Researcher: The target is copper resistance protein CopC from Methylocystaceae.

Target sequence: MRQTVIVALLASLYGAGGAQAHASLDHAEPRVGNTVSPAPSTVTLWFTQNIEQAFTTIAVFNSAGARVDIGGTHVSTEESRAQVRLKACPPGVYRVRWRALSVDTHKTEGSFTFVVSP

Starting minibinder: SEKERQQAMALEAFLNLVKVVLQSLDPNKDYLFILVLVAFKPDGSSRYRIYVLELVDGEWKVLRVFRIKIKGDDIRIDEVPPNQ

Modeller: Every structure and outcome here comes from computational prediction, with nothing measured in an assay.

Researcher: The first step gives the binder asparagine in place of Phe14, asparagine in place of Asp26 and serine in place of Pro27. On the target, the phenylalanine touches Val7 and Leu9, the aspartate's backbone bonds to Gln3, and the proline meets Met1.

Modeller: Predicted binding is greatly reduced, so the starting design stays. No reliable bound arrangement emerges, leaving the responsible mutation unclear.

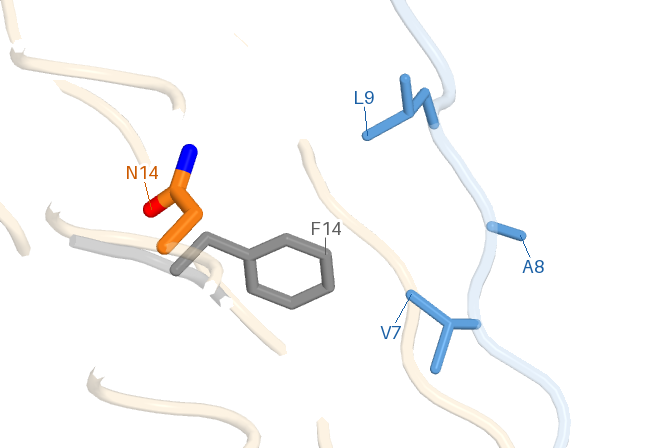
Asparagine (orange) in place of Phe14 (gray), overlaid on the earlier pose, with target Val7, Ala8 and Leu9 (blue). Only one of the repeated predictions is pictured each time, with dashes for its possible hydrogen bonds; the text goes by what most predictions agree on, which may be fewer bonds.

Researcher: What about tyrosine in place of Leu11, phenylalanine in place of Leu32 and phenylalanine in place of Arg64? Leu11 touches target Leu9 and Leu13, Leu32 meets target Ile6, and Arg64 hydrogen-bonds to target Gly33 and Thr113.

Modeller: Predicted binding is improved, and all three carry forward. Tyr11 keeps target Leu9, Phe32 reaches target Ile6 and Ala8, and Phe64 rests against target Gly33 without the hydrogen bonds. Aromatic rings may suit these largely nonpolar patches, though no single mutation can be credited.

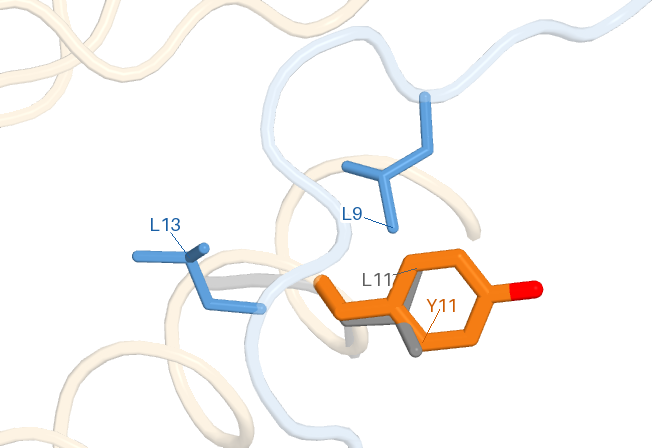
Tyrosine in place of Leu11, with target Leu9 and Leu13.

Researcher: Next come proline in place of Leu15, threonine in place of Ile75 and histidine in place of Ile77. Leu15 grazes target Val7. The isoleucines pair backbones with the target strand from Lys107 to Ser111, and Ile75 touches target His22.

Modeller: This variant is predicted to bind far worse and is dropped. Its placement is uncertain, but proline could disrupt the helix, and polar replacements could unsettle the strand.

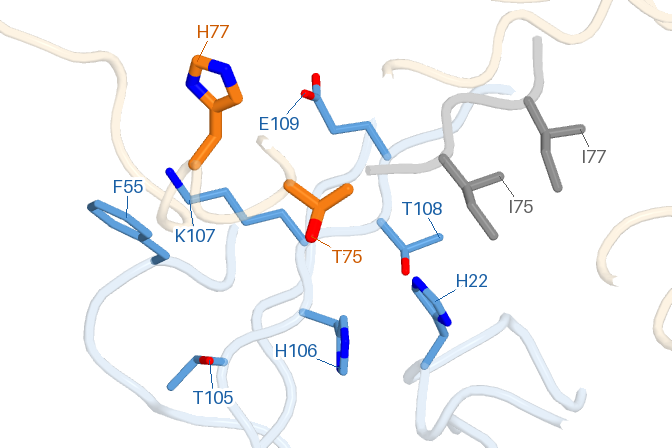
Histidine in place of Ile77 and threonine in place of Ile75, overlaid on the earlier pose near target His22, Lys107 and Glu109.

Researcher: And asparagine in place of Asp30, with glutamine in place of Glu79? Asp30 hydrogen-bonds to target Thr4, and Glu79 to target Arg95, Ser111 and Thr113.

Modeller: Predicted binding is improved, making this the best design so far. Gln79 keeps the same contacts, while Asn30 bonds to the backbone of target Gln3. Binder Tyr31 loses its pairing with target Ile6, suggesting that the strands realign. That shift or the removal of negative charge might help.

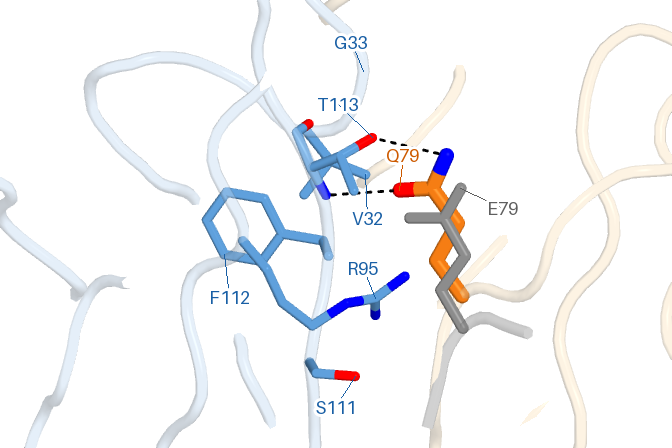
Glutamine in place of Glu79, with target Arg95, Ser111, Phe112 and Thr113.

Researcher: What happens with glutamate in place of Tyr11 and glutamate in place of Gln79? Tyr11 now touches target Ala8, and Gln79 bonds to target Arg95, Ser111 and Thr113.

Modeller: The pair reduces predicted binding and is not kept. Glu11 touches target Leu9, and position 79 keeps its partners. Added charge may be unfavorable, particularly beside the target's hydrophobic stretch, but the two effects cannot be separated.

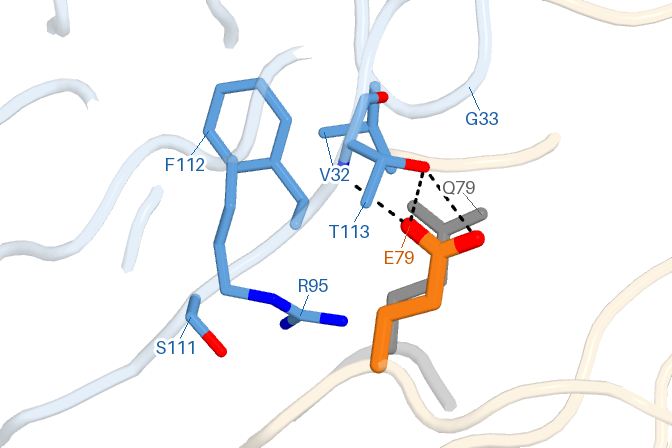
Glutamate in place of Gln79, with target Arg95, Ser111 and Thr113.

Researcher: Consider lysine in place of Gln7 and glycine in place of Ile75. Gln7 touches target Ser12, while Ile75 lies against target His22 and pairs with target Lys107 and Glu109.

Modeller: That design is predicted to bind worse, so neither stays. Lys7 only brushes target Ser12, and Gly75 retains just the backbone bond to target Glu109. Glycine offers no side chain for packing and makes strands more flexible, which plausibly contributes.

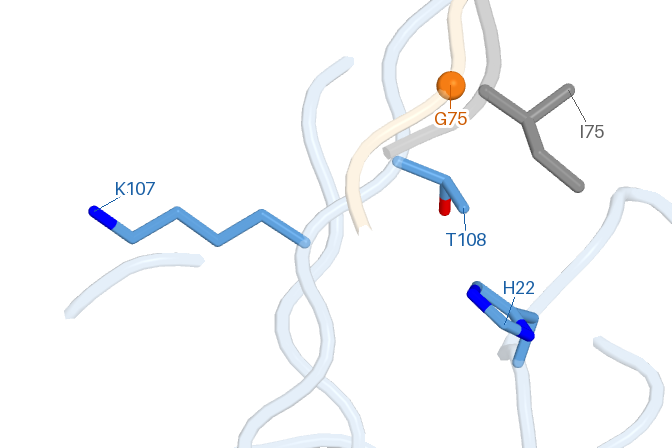
Glycine in place of Ile75, with target His22, Lys107 and Thr108.

Researcher: How about lysine in place of Met9, glycine in place of Ser24 and valine in place of Glu59? Met9 grazes target His22, Ser24 hydrogen-bonds to the backbone of target Val32, and Glu59 has no lasting target contact.

Modeller: Predicted binding is essentially unchanged, and none is adopted. Lys9 and Val59 make no stable contact, while Gly24 loses the hydrogen bond and skims target Arg31 and Asn34. New backbone bonds elsewhere, to target Gln3 and Ile6, may compensate.

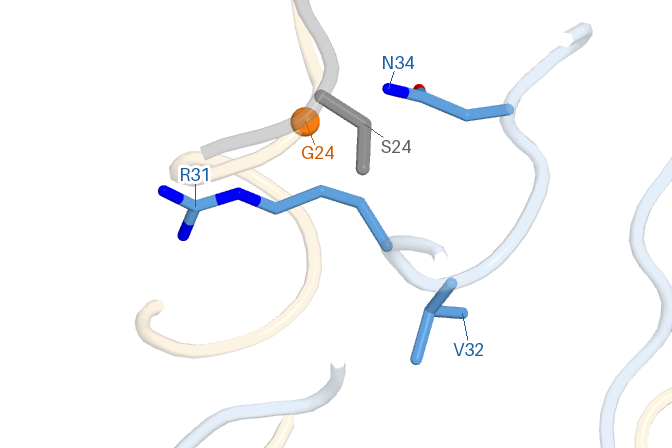
Glycine in place of Ser24, with target Arg31, Val32 and Asn34.

Researcher: The next step has tryptophan in place of Tyr11 and valine in place of Phe14. The tyrosine touches target Ala8, and the phenylalanine target Ile6 and Val7.

Modeller: It is predicted to bind about as well, so the best design so far stands. Trp11 reaches target Leu9 and Tyr14, while Val14 loses steady contact. Either the changes offset each other or the ring at binder position 14 contributes little.

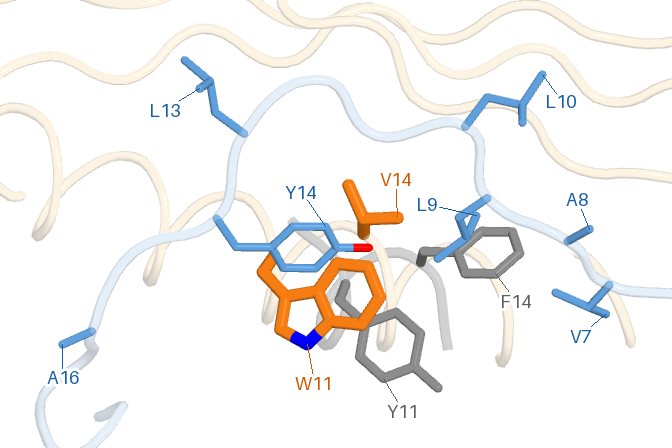
Tryptophan in place of Tyr11 and valine in place of Phe14, with target Val7, Ala8, Leu9 and Tyr14.

Researcher: What of tyrosine in place of Gln7, threonine in place of Tyr11 and histidine in place of Ile77? The first two positions touch target Ser12 and Ala8 respectively, and Ile77 pairs with target Glu109 and Ser111.

Modeller: Predicted binding is sharply reduced, and the set is discarded. Tyr7 contacts target Leu10 through Ser12, Thr11 meets target Leu9, and His77 keeps its pairing while adding target Trp98. These contacts do not explain the loss. Both variants carrying His77 fare badly, hinting that a polar ring fits poorly there, though neither isolates it.

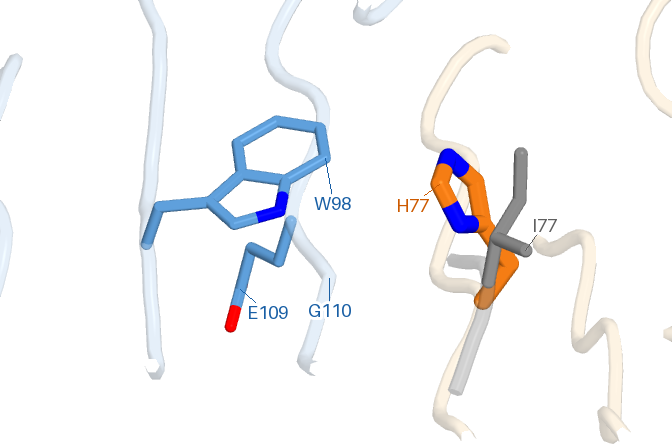
Histidine in place of Ile77, with target Trp98, Glu109 and Gly110.

Researcher: Now take phenylalanine in place of Asn16, valine in place of Leu35 and tyrosine in place of Phe66. Asn16 bonds to the backbone of target Leu25, Leu35 pairs with target Val7 and Leu9, and Phe66 touches target Val32.

Modeller: This combination is predicted to bind much worse and is set aside. Phe16 touches target Ser24 and Thr48 without the hydrogen bond, Val35 touches target Leu9 without backbone pairing, and Tyr66 hardly reaches target Val32. Binder Phe64 also leaves target Gly33. Loosening several patches together probably accounts for the drop.

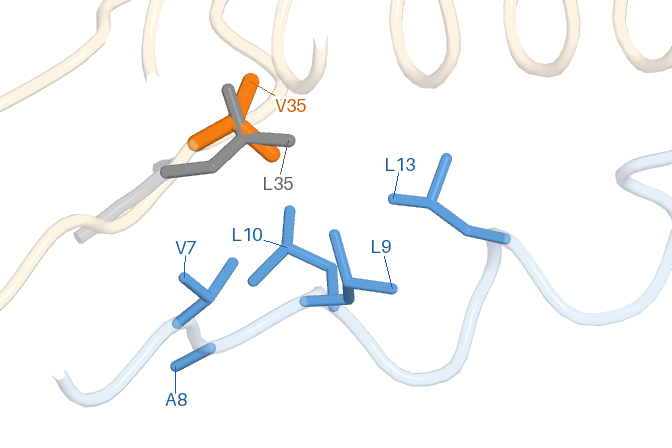
Valine in place of Leu35, with target Val7 through Leu10.

Researcher: And aspartate in place of Pro27, with glutamine in place of Leu35? Pro27 shares a backbone bond with target Arg2, and Leu35 lies along target Val7 through Leu10.

Modeller: Predicted binding stays about level, and neither carries forward. Asp27 bonds through its backbone to target Gln3, while Gln35 merely grazes target Ala8. Binder Asp26 and Lys29 also gain bonds to target Gln3, perhaps making up for the lost pairing.

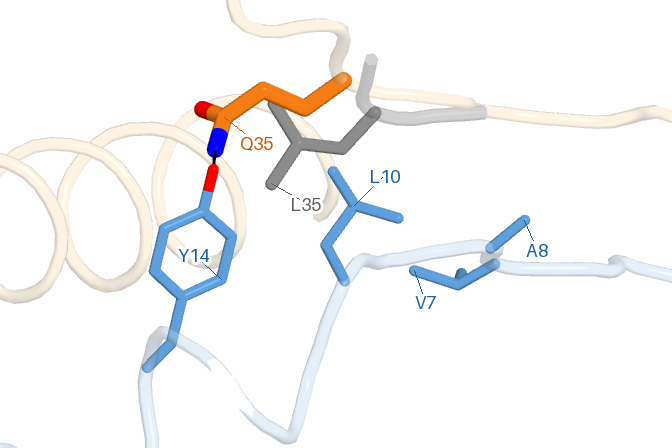
Glutamine in place of Leu35, with target Val7, Ala8, Leu10 and Tyr14.

Researcher: What follows from leucine in place of Glu4, alanine in place of Tyr11 and glutamate in place of Asp73? Glu4 has no regular target partner, Tyr11 touches target Ala8, and Asp73 contacts target His22 and His106.

Modeller: There is little change in predicted binding, so none is kept. Leu4 remains unengaged, Ala11 brushes target Leu9 and Leu13, and Glu73 preserves both histidine contacts. A large side chain at binder position 11 appears dispensable.

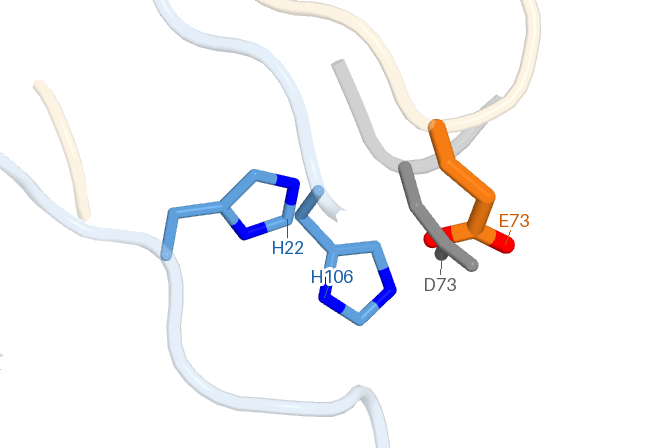
Glutamate in place of Asp73, with target His22 and His106.

Researcher: Next are arginine in place of Phe66 and isoleucine in place of Asp78. Phe66 rests on target Val32, and Asp78 hydrogen-bonds to target Ser111.

Modeller: Predicted binding is greatly reduced, and both are dropped. There is no dependable complex to inspect. Possible causes are that arginine brings charge to a nonpolar contact and that isoleucine's side chain cannot hydrogen-bond.

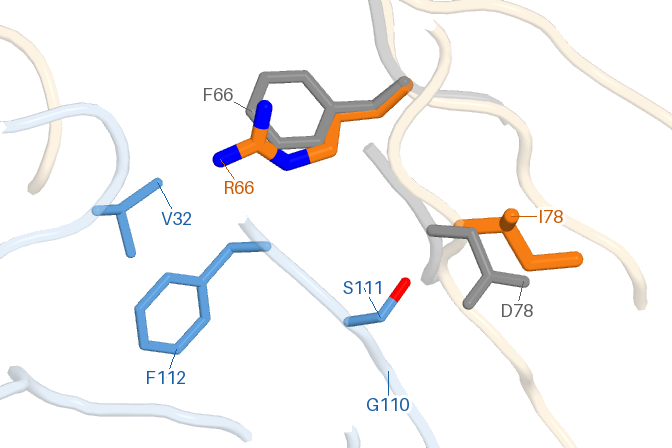
Isoleucine in place of Asp78 and arginine in place of Phe66, overlaid on the earlier pose with target Val32, Ser111 and Phe112.

Researcher: How does the binder fare with leucine in place of each of Phe14, Ile75 and Gln79? Phe14 touches target Ile6 and Val7, while the other two pair with the target strand at Lys107, Glu109 and Ser111.

Modeller: It is predicted to bind far worse, leaving the best design so far intact. The new contacts cannot be assigned reliably. Leucine lacks glutamine's hydrogen-bonding amide and favors strands less than isoleucine, so the pairing may suffer.

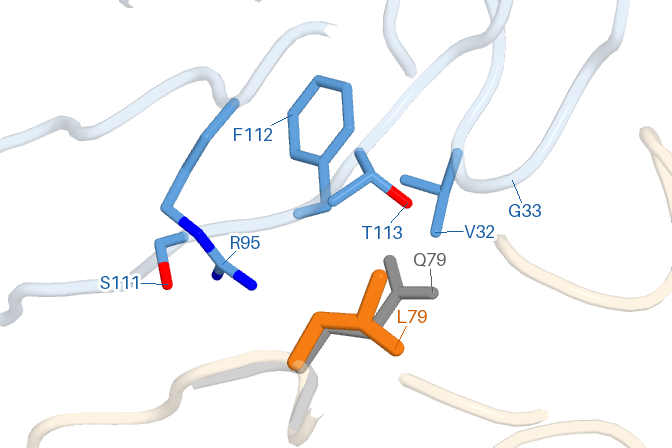
Leucine in place of Gln79, overlaid on the earlier pose with target Arg95, Ser111 and Thr113.

Researcher: What about threonine in place of Phe14, lysine in place of Ser24 and tryptophan in place of Phe32? Phe14 touches target Ile6 and Val7, Ser24 bonds to target Val32, and Phe32 now meets target Val5.

Modeller: A large reduction in predicted binding rules this set out. The binder finds no convincing position on the target. Lysine or tryptophan might crowd its site, but that is conjecture.

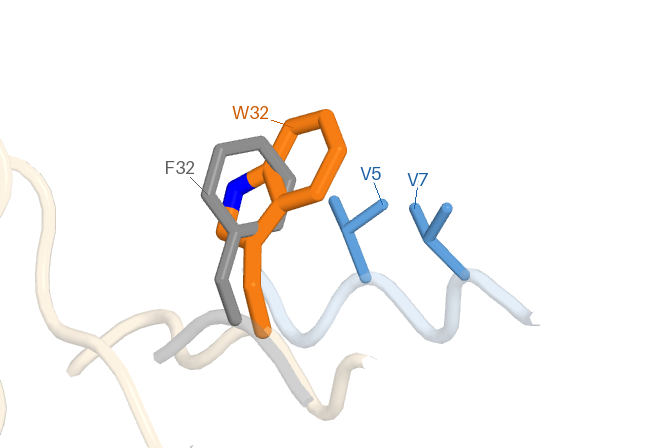
Tryptophan in place of Phe32, overlaid on the earlier pose with target Val5 and Val7.

Researcher: Consider threonine in place of Ser24, threonine in place of Val38 and valine in place of Glu59. Only Ser24 has a consistent target contact, its hydrogen bond to the backbone of target Val32.

Modeller: This variant is predicted to bind better and becomes the best design so far. Thr24 keeps the bond and adds packing against target Val32 and Asn34, while Thr38 and Val59 stay unengaged. The extra methyl group at position 24 is the likeliest explanation, although the others could act through the fold.

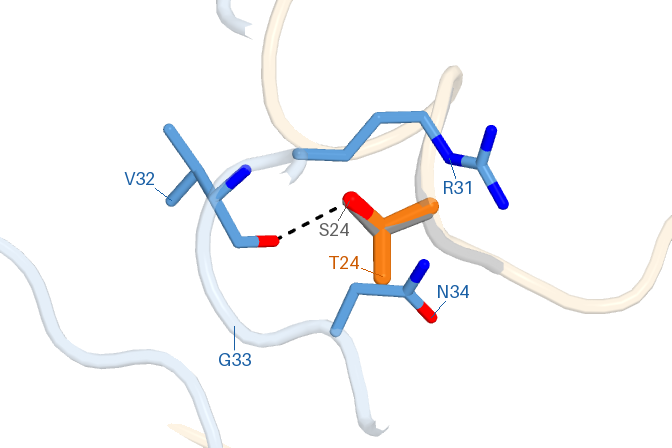
Threonine in place of Ser24, with target Arg31 through Asn34.

Researcher: And leucine in place of Glu4, lysine in place of Glu12 and glutamate in place of Asp73? Glu4 now skims target Ser12 and Tyr14, Glu12 has no lasting partner, and Asp73 contacts target His22 and His106.

Modeller: Predicted binding is roughly unchanged, and none is adopted. Leu4 grazes target Ser12 and Ala16, Lys12 gains no partner, and Glu73 keeps both histidines. Position 73 bonds to target His22 through its backbone, which may explain why either acidic side chain serves.

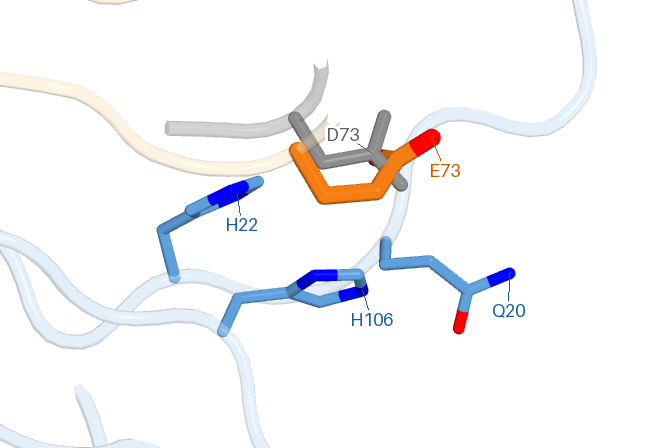
Glutamate in place of Asp73, with target Gln20, His22 and His106.

Researcher: What happens with alanine in place of Phe14, valine in place of Ile34 and leucine in place of Tyr48? The old residues touch target Ile6, Leu9 and Leu10 respectively.

Modeller: The design is predicted to bind about equally well, so the mutations are not kept. Ala14 and Leu48 lose steady contact, and Val34 only brushes target Val7. This packing seems expendable, perhaps because backbone pairing holds that target segment.

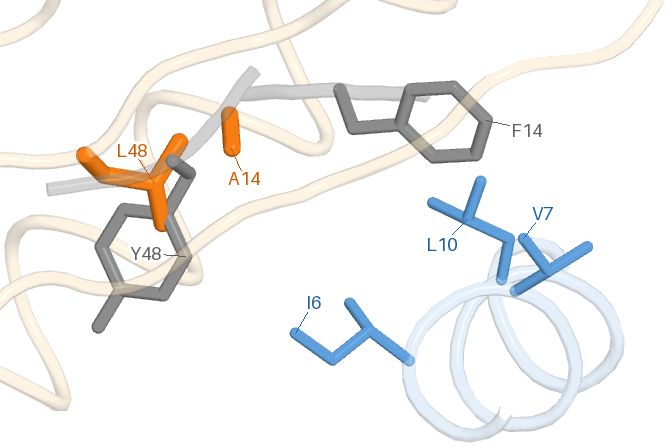
Alanine in place of Phe14 and leucine in place of Tyr48, with target Ile6, Val7 and Leu10.

Researcher: Which design is best overall?

Modeller: The one carrying Tyr11, Thr24, Asn30, Phe32, Thr38, Val59, Phe64 and Gln79, which is predicted to bind far better than the start.

Its sequence: SEKERQQAMAYEAFLNLVKVVLQTLDPNKNYFFILVLTAFKPDGSSRYRIYVLELVDGVWKVLFVFRIKIKGDDIRIDQVPPNQ

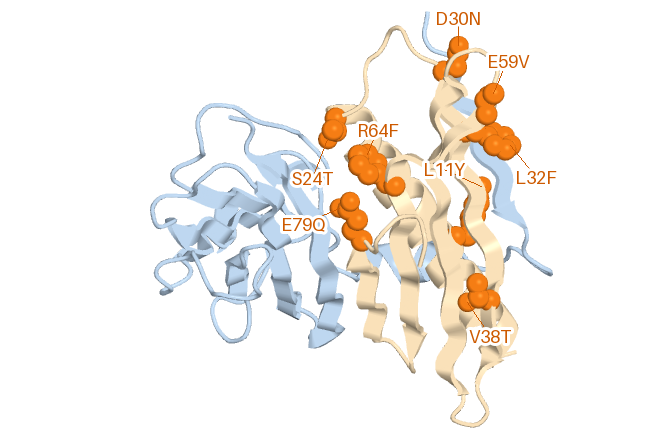
The whole final complex, with the target pale blue, the binder pale orange and side chains that differ from the start as orange spheres.

Researcher: What does this target want from a binder?

Modeller: The predictions favor two strand pairings supported by a helix, though mutations always come in groups, so individual preferences are inferred. Binder positions 75 to 79, running along target Lys107 to Thr113, look especially sensitive. They favor isoleucine at 75 and 77 and hydrogen-bonding side chains at 78 and 79, namely aspartate and glutamine.

Binder positions 30 to 35 follow target Gln3 to Leu9, where the favored design has neutral Asn30 and hydrophobic Phe32. Around target Val32 to Asn34, the predictions favor a small hydroxyl-bearing residue at binder position 24, preferably threonine, and phenylalanines at 64 and 66. Binder Asn16 adds a hydrogen bond to target Leu25. Positions 11 and 14 on the binder can each shrink to alanine in some combinations, and 73 accepts either acid.

They argue against proline within the binder's helix, glycine or polar residues in place of its isoleucines at 75 and 77, hydrophobic replacements at 16, 78 or 79, and positive charge at 24 or 66.